Designing a minibinder for a bacterial acyl-CoA thioesterase

The target is a bacterial acyl-CoA thioesterase, an enzyme that hydrolyzes thioesters of coenzyme A. The site consists of an exposed beta strand and the helices, strands and loops around it.

Target sequence: MSSAPFEMTVSVLSDDIDEQNHVNNTVYLRWVQEVATAHWQAVASPEAQNNIGWVVLRHEIDYKTPAAVGDQILLRTWVGKATRLTFERFTEIRRHRDGQLLSKARTLWCPINAQTSRPTRVSVEVRAQFST

Starting binder, 76 residues: MWKRIVVEAYPDEDEEEFYDFVEKVVELSKKGKKFRFDSYLPFAEAVKEAEEKGEDEVIIEIDGEEFPFRVTLVNN

This is the structural model for those sequences.
């Protein structure tokens, strides 16, 4: 019943680099958000996409090897356990050319009813969107 | 430089405070505010503030509203 991992690539942008020629640690948070959004858009029904939004609550990010200028970045993500109010997501951030793990992340998200703007429970229907 | 970063919005919230937080975030997002409900930016700002001040609990102000964050920074 586990969902298949979702993958996409992104490039390190010139604006991602700090004055010391390192990818800013917070850029990884952007990548985590981008791949989560793309995953939802790829698997969720049109109805679910119109009715359910997502709020991130927590980022946990482990940094293993720094990303560098010119890298293509492979983002791989999948969902984990759900509670009544939260849905766990895991993301691996790898250098595309050789597959080296650069970072890994765990995030917690809350679904919302897009029309009322109120939190919704992580129902069987919500979880099912990621099982296809 | 960090080995690990953990950043969490509204730490120690019970379910009721959690609902209030989410509703506020969504409301601001609908009005085109900087804090969007799917945005990493407030979390990134919280990490930067915690690093600069050497504090593990910080308040981020967004369009006049205050949002508490807890940040854990682990060195190599």
């Amino acid at each position: 019943m586990s969902s298949a991992p979702f993958e996409m690539t992104v490039s390190v942008l010139s604006d991602d680099i700090d004055e010391q020629n390192h990818v800013n640690n917070t850029v990884y948070l952007r990548w985590v958000q981008e791949v989560a959004t793309a995953h939802w858009q790829a698997v969720a029904s049109p109805e679910a996409q119109n009715n359910i939004g997502w709020v991130v609550l927590r980022h946990e990010i482990d940094y293993k090897t720094p990303a560098a200028v010119g890298d293509q970045i492979l983002l791989r993500t999948w969902v984990g356990k759900a509670t009544r109010l939260t849905f766990e997501r895991f993301t691996e951030i790898r250098r595309h050319r050789d597959g080296q793990l650069l970072s890994k992340a765990r995030t917690l998200w809350c679904p919302i009813n897009a029309q009322t703007s109120r939190p919704t429970r992580v129902s069987v229907e919500v979880r099912a969107q990621f099982s296809t | 430089m960090w080995k690990r970063i953990v950043v969490e919005a509204y730490p120690d919230e019970d379910e009721e405070e959690f609902y209030d937080f989410v509703e506020k975030v969504v409301e601001l997002s609908k009005k085109g505010k900087k804090f969007r409900f799917d945005s990493y930016l407030p979390f990134a700002e919280a990490v930067k503030e915690a690093e600069e001040k050497g504090e593990d609990e910080v308040i981020i102000e967004i369009d006049g509203e205050e949002f508490p964050f807890r940040v854990t920074l682990v060195n190599n």

The binder's first strand pairs with the target's backbone from Leu57 to Tyr63. Its first helix covers target Val55, Leu57, Leu85 and Pro119, while a loop and its second helix reach target Thr26, Leu29 and Gln33. All structures and outcomes here come from computational assessment of the interface, with nothing measured by experiment. Each candidate is made from the running best and compared with it, and its mutations carry forward only if it ranks higher.

1. What does W2Y+A9G+S39N do to the starting design? The predicted effect is neutral. All three mutations lie in loops. Binder Tyr2 grazes target Asn25 and Tyr63 as tryptophan did, and binder Gly9 keeps the backbone hydrogen bond with target Leu57. Binder Asn39 hydrogen-bonds to target Gln33, which may compensate for the bond that serine made through its backbone.

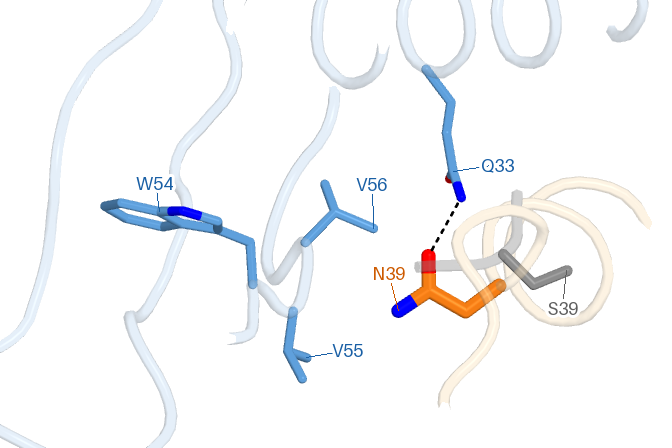
S39N, with the old side chain in gray, the new one in orange, and target Gln33, Trp54, Val55 and Val56 in blue. In every panel, a dashed line is a polar contact in that particular model; the text follows the consensus of the predictions, so the two can differ.

2. How does E8D+A9V+S39V fare? It ranks far lower. Binder Asp8 retains the salt bridge to target Arg58. Binder Val9 now presses against target Leu57, which loses contact with binder Phe21, and binder Val39 gives up the hydrogen bond to target Gln33. The branched valines may crowd these loop positions, though neither is tested alone.

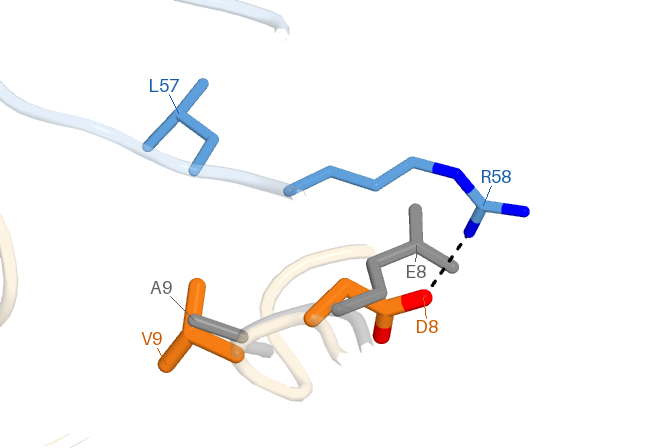
E8D+A9V beside target Leu57 and Arg58.

3. What happens with A9G alone? The ranking is essentially unchanged. The hydrogen bond to target Leu57 needs only the backbone, so it survives removal of the methyl group. Elsewhere, binder Arg4 no longer rests against target Asp62.

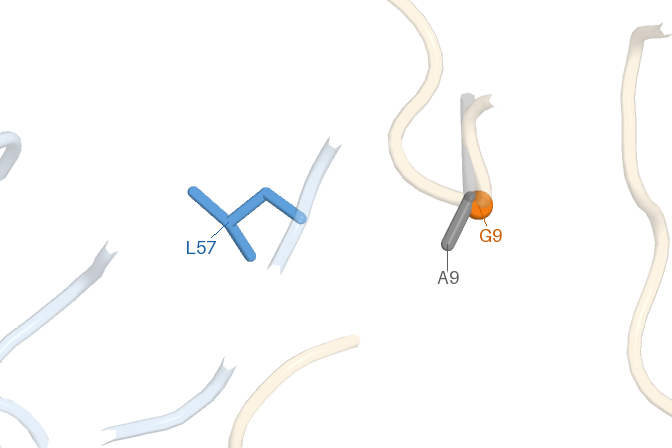
A9G beside target Leu57.

4. And S39N alone? This too is computed to be neutral. Binder Asn39 only brushes target Gln33, where serine made a backbone hydrogen bond, while binder Phe18 gains contact with target Pro119. That bond appears dispensable in this setting.

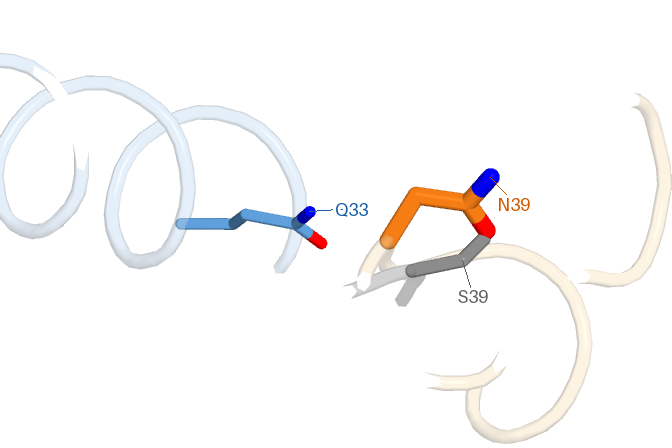
S39N next to target Gln33.

5. What follows from F18W in the first helix? Predicted affinity stays about level. Tryptophan occupies the same hydrophobic patch as phenylalanine, formed by target Leu57, Leu85 and Cys110. The patch seems to accept the larger ring without rewarding it.

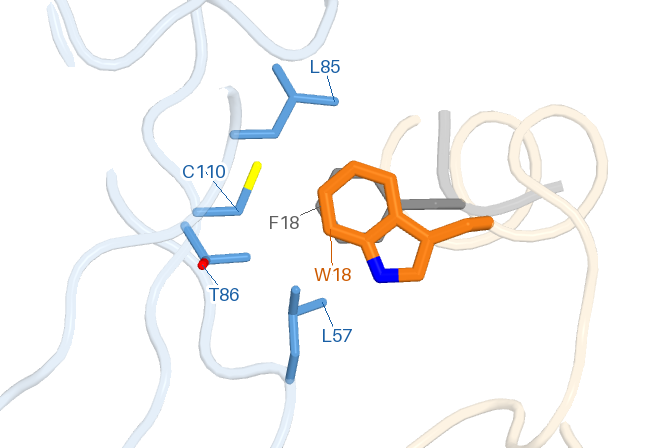
F18W among target Leu57, Leu85, Thr86 and Cys110.

6. How does the design respond to I5E in the first strand? The mutation is expected to reduce affinity. Binder Ile5 lies against target Asn25 and Tyr63. Glutamate hydrogen-bonds to them and keeps the backbone pairing with target Ile61, but these bonds may not repay the cost of shielding a charge from water. Binder Phe37 and Val47 also lose contact with target Trp54 and Thr26, respectively.

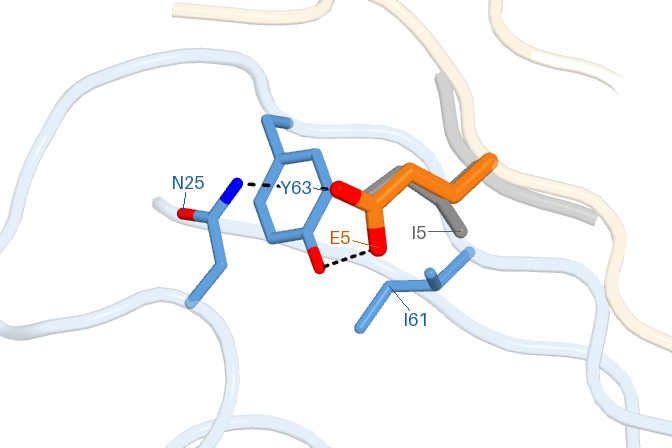
I5E with target Asn25, Ile61 and Tyr63.

7. Where does R36T+D38S+V47I rank? It ranks higher and becomes the running best. In the second helix, binder Ile47 meets target Leu29, a suitable hydrophobic partner, whereas valine met target Thr26. In the loop, binder Thr36 skims target Trp54 where arginine had no stable contact, and binder Ser38 trades a backbone bond to target Gln33 for light contact with Thr37 and Trp54. Between them, binder Phe37 now sits among target Ala36, Thr37, Trp40, Trp54 and Trp109. A reseated loop may contribute, but no single mutation can be credited.

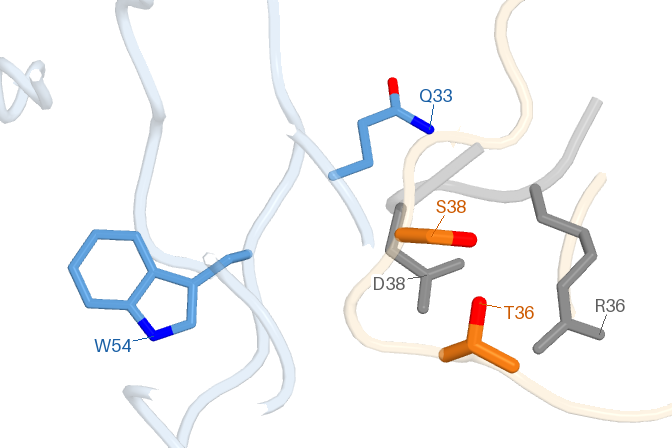
R36T+D38S near target Gln33 and Trp54.

8. What does E8D do to this running best? It makes little computed difference. The shorter acid still lies alongside target Arg58 and forms the salt bridge, suggesting that either length suits this strand position.

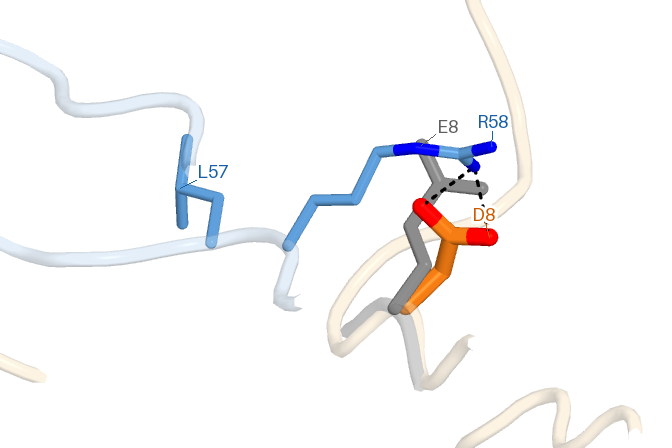
E8D alongside target Leu57 and Arg58.

9. What comes of R4K+E23A+F37N? The candidate ranks about the same. Binder Lys4 keeps the salt bridge to target Asp62 but not Glu60, and binder Ala23 loses the one to target Arg118. Binder Asn37 leaves the tryptophan-lined patch and hydrogen-bonds to target Thr26 and Arg30. These new polar contacts may offset the losses.

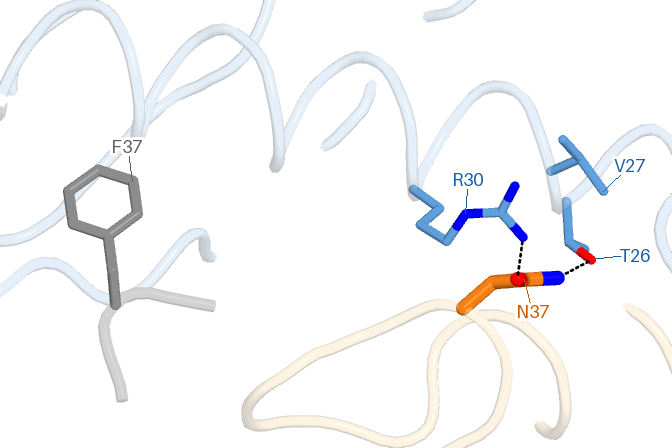
F37N near target Thr26, Val27 and Arg30, with the old binder laid onto the new pose.

10. How about S39L? The predicted effect is strongly negative. In the running best, binder Ser39 nestles against target Val56. With leucine, the binder cannot be placed reliably on the target, so there are no new contacts to interpret. A lack of room for the larger side chain is one plausible cause.

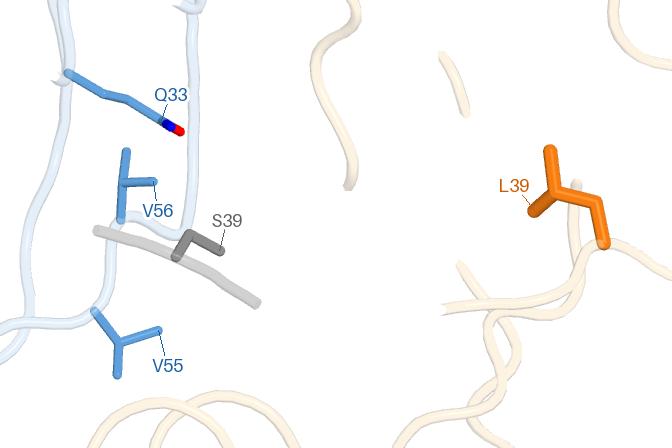
S39L near target Gln33, Val55 and Val56, with the variant laid onto the earlier design's pose.

11. What does A9G do on the present background? It is expected to enhance affinity, and it is carried forward. The backbone bond to target Leu57 persists, and binder Phe21 regains contact with that leucine. Farther away, binder Ser38 gains a backbone hydrogen bond to target Gln33 and contact with Val55. Glycine may let the altered binder settle more closely. Since the same mutation is neutral in candidate 3, its value evidently depends on the rest of the sequence.

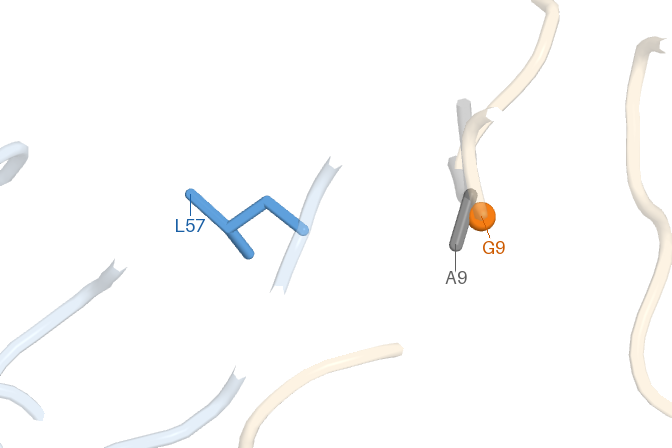
A9G and target Leu57.

12. What is the effect of W2Y+F35Y+F43H? It is computed to be unfavorable. Binder Phe35, in the loop, covers target Gly53, Trp54, Val55 and Ile112, whereas tyrosine finds no lasting contact. Binder His43 stays against target Val56 and His59 but exchanges packing with Leu57 for a hydrogen bond to its backbone. Binder position 2 remains peripheral. Added polarity at largely hydrophobic contacts is a likely, though unisolated, cause.

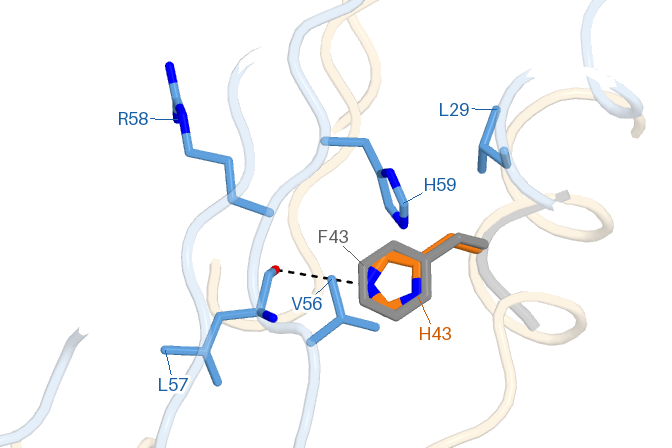
F43H among target Leu29, Val56, Leu57, Arg58 and His59.

13. How does F35Y+I47S+E51L compare? It is expected to be a much weaker binder. Binder Tyr35 is again disengaged, and binder Ser47 loses isoleucine's hold on target Thr26 and Leu29. Binder Leu51 cannot reproduce glutamate's hydrogen bond to target Asn25. Loosening the loop and second helix together may explain the size of the drop.

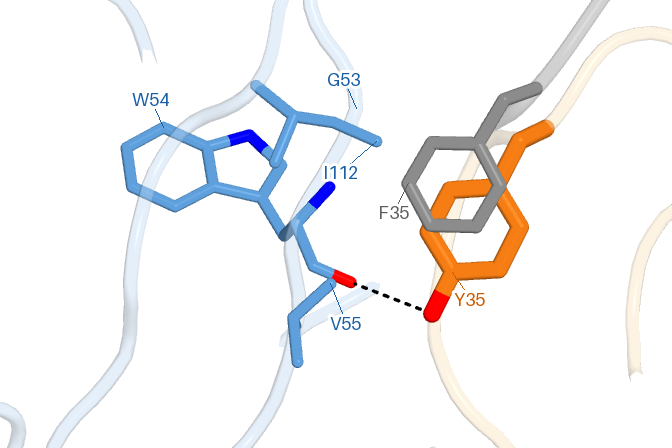
F35Y with target Gly53, Trp54, Val55 and Ile112.

14. What results from I5T+G9D+F37L? The candidate ranks far lower. Binder Thr5 and Asp9 lose their backbone bonds with target Ile61 and Leu57, and binder Leu37 retains only target Trp109 from phenylalanine's patch. Target Arg84 switches its salt bridge from binder Glu15 to Asp14. Disrupted strand pairing probably matters, although the mutations' shares cannot be separated.

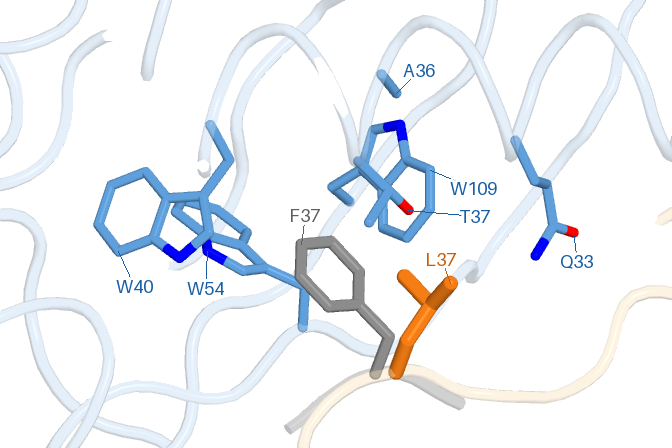
F37L with target Gln33, Ala36, Thr37, Trp40, Trp54 and Trp109.

15. What about R4M+V7L+S38D? A large negative effect is predicted. Binder Met4 cannot form arginine's salt bridges to target Glu60 and Asp62. Binder Leu7 touches target Val56 and Arg58 instead of pairing with His59, and binder Ile5 unpairs from target Ile61. Binder Asp38 loses serine's hydrogen bonds with target Gln33, Trp54 and Val56. Both strand and loop appear to lose their anchoring.

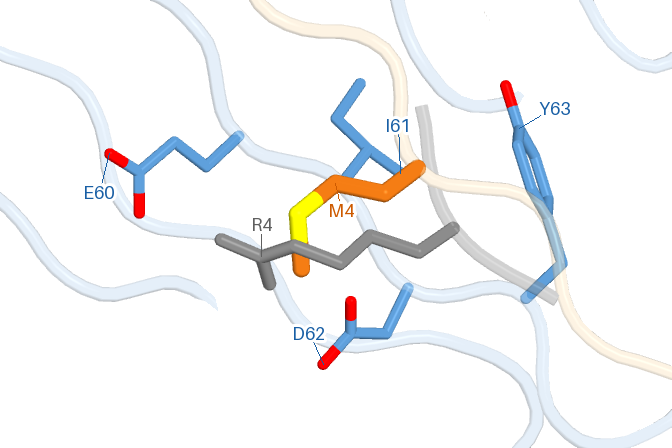
R4M opposite target Glu60, Ile61, Asp62 and Tyr63.

16. How does S39N behave in the current running best? Here it is computed to be unfavorable, unlike in candidate 4. Serine and asparagine both make only glancing contact with target Gln33, so local contacts explain little. Elsewhere, binder Ile5 and Val6 lose contact with target Asn25 and Glu60, and binder Lys30 loses its hydrogen bond to target Ser117, perhaps reflecting a small overall shift.

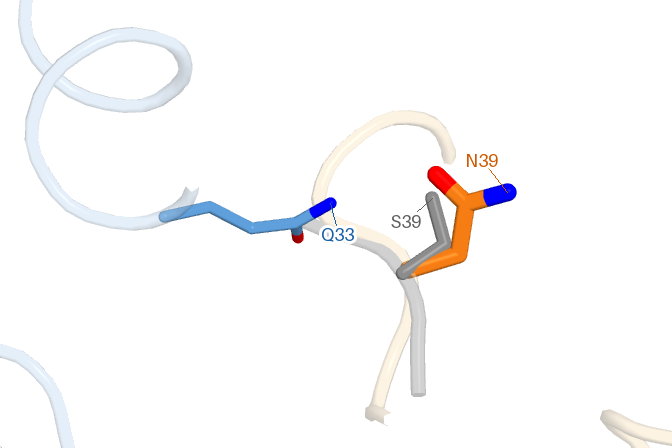
S39N shown with target Gln33.

17. Where does I5L+E8K+E23I land? It ranks roughly level with the running best. Binder Leu5 preserves the backbone pairing with target Ile61 and leans on that residue. Binder Lys8 puts a like charge near target Arg58, and binder Ile23 loses the salt bridge to target Arg118. Those charge pairs seem dispensable, though new contacts from binder Trp2 to target Asn25 and Tyr63 may mask a cost.

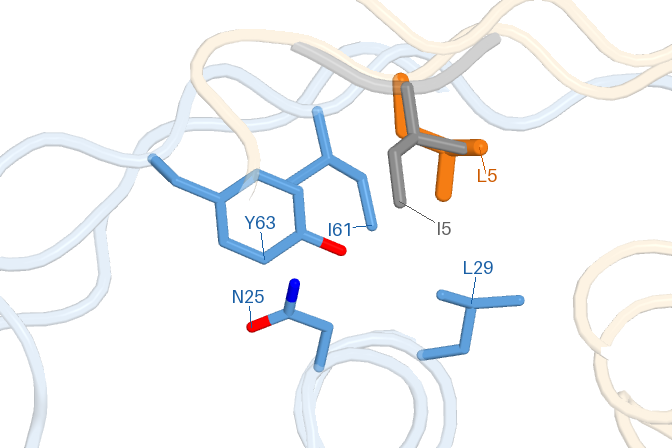
I5L among target Asn25, Leu29, Ile61 and Tyr63.

18. What does R4L do by itself? It is expected to reduce affinity sharply. Leucine touches target Ile61 and Asp62 but forfeits the salt bridges to Glu60 and Asp62. The distant bridge from binder Glu15 to target Arg84 also disappears. Together with the lysine and methionine candidates, this suggests that binder position 4 needs a positive charge.

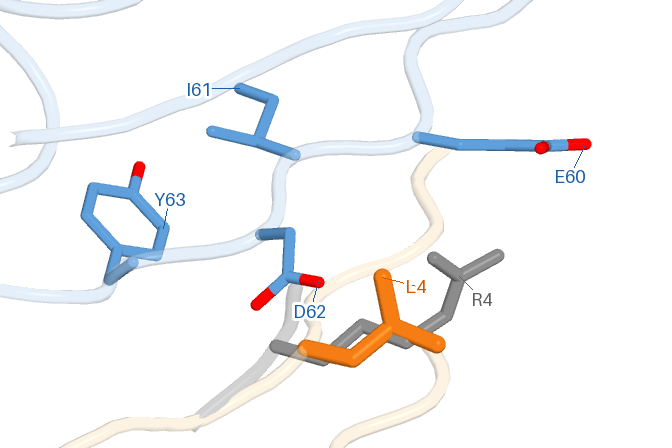
R4L across from target Glu60, Ile61, Asp62 and Tyr63.

19. How does Y19I+V26A+Y40L turn out? It ranks lower. In the first helix, binder Ile19 loses target Leu85 and binder Ala26 loses target Ile112. Binder Leu40 gives up target Arg30 but reaches Val32, Val56 and His59, while binder Phe43 loses that histidine. The new contacts may fail to make up for thinner packing along the first helix.

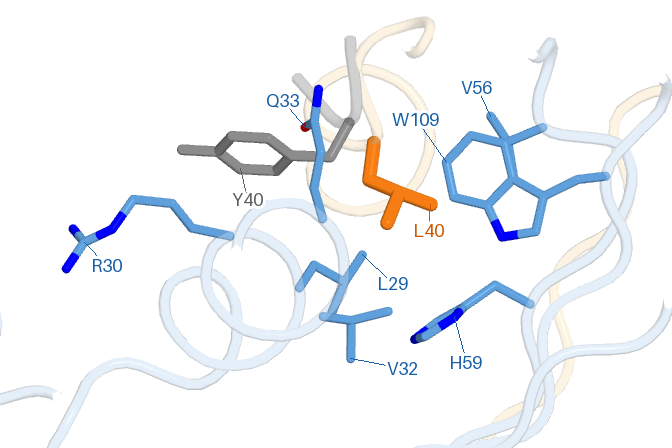
Y40L amid target Leu29, Arg30, Val32, Gln33, Val56, His59 and Trp109.

The overall best is candidate 11, which carries A9G+R36T+D38S+V47I. It ranks higher than the starting design, and its interface is predicted with confidence.

Final sequence: MWKRIVVEGYPDEDEEEFYDFVEKVVELSKKGKKFTFSSYLPFAEAIKEAEEKGEDEVIIEIDGEEFPFRVTLVNN

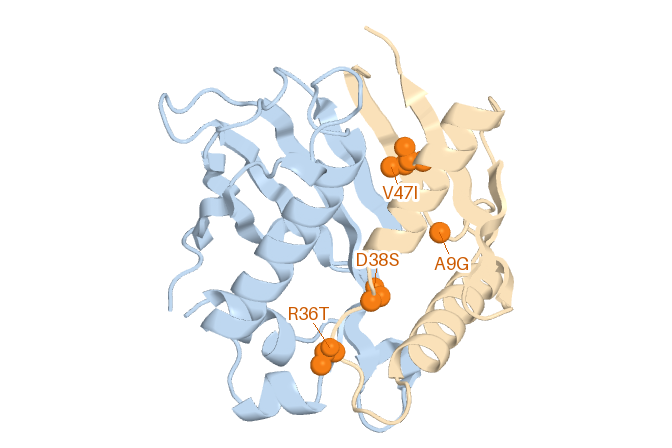
The whole final complex, with the target in pale blue, the binder in pale orange and the side chains that differ from the start as orange spheres.

What, then, does this target want? The predictions favor a binder strand whose backbone at positions 3, 5, 7 and 9 pairs with target Tyr63, Ile61, His59 and Leu57. They favor a positive side chain at binder position 4, facing target Glu60 and Asp62, and an aliphatic one such as isoleucine or leucine at binder position 5. Glycine is preferred at binder position 9 once Thr36, Ser38 and Ile47 are present.

Around the strand, they favor hydrophobic coverage. Binder Phe18, Tyr19, Phe21 and Val26 cover target Leu57, Leu85, Ile112 and Pro119, binder Phe35 lies over target Trp54 and Val55, and binder Phe43 and Ile47 meet target Val56 and Leu29. Small serines suit binder positions 38 and 39, the former hydrogen-bonding to the target's backbone. Binder positions 8 and 23 appear more forgiving.

The single mutations argue against leucine at binder position 4, an acid at 5 and added bulk at 39. With less certainty, because the mutations come in groups, the predictions also disfavor side chains larger than alanine at binder position 9, more polar ones at 35, 43 and 47, and smaller ones at 19 and 26.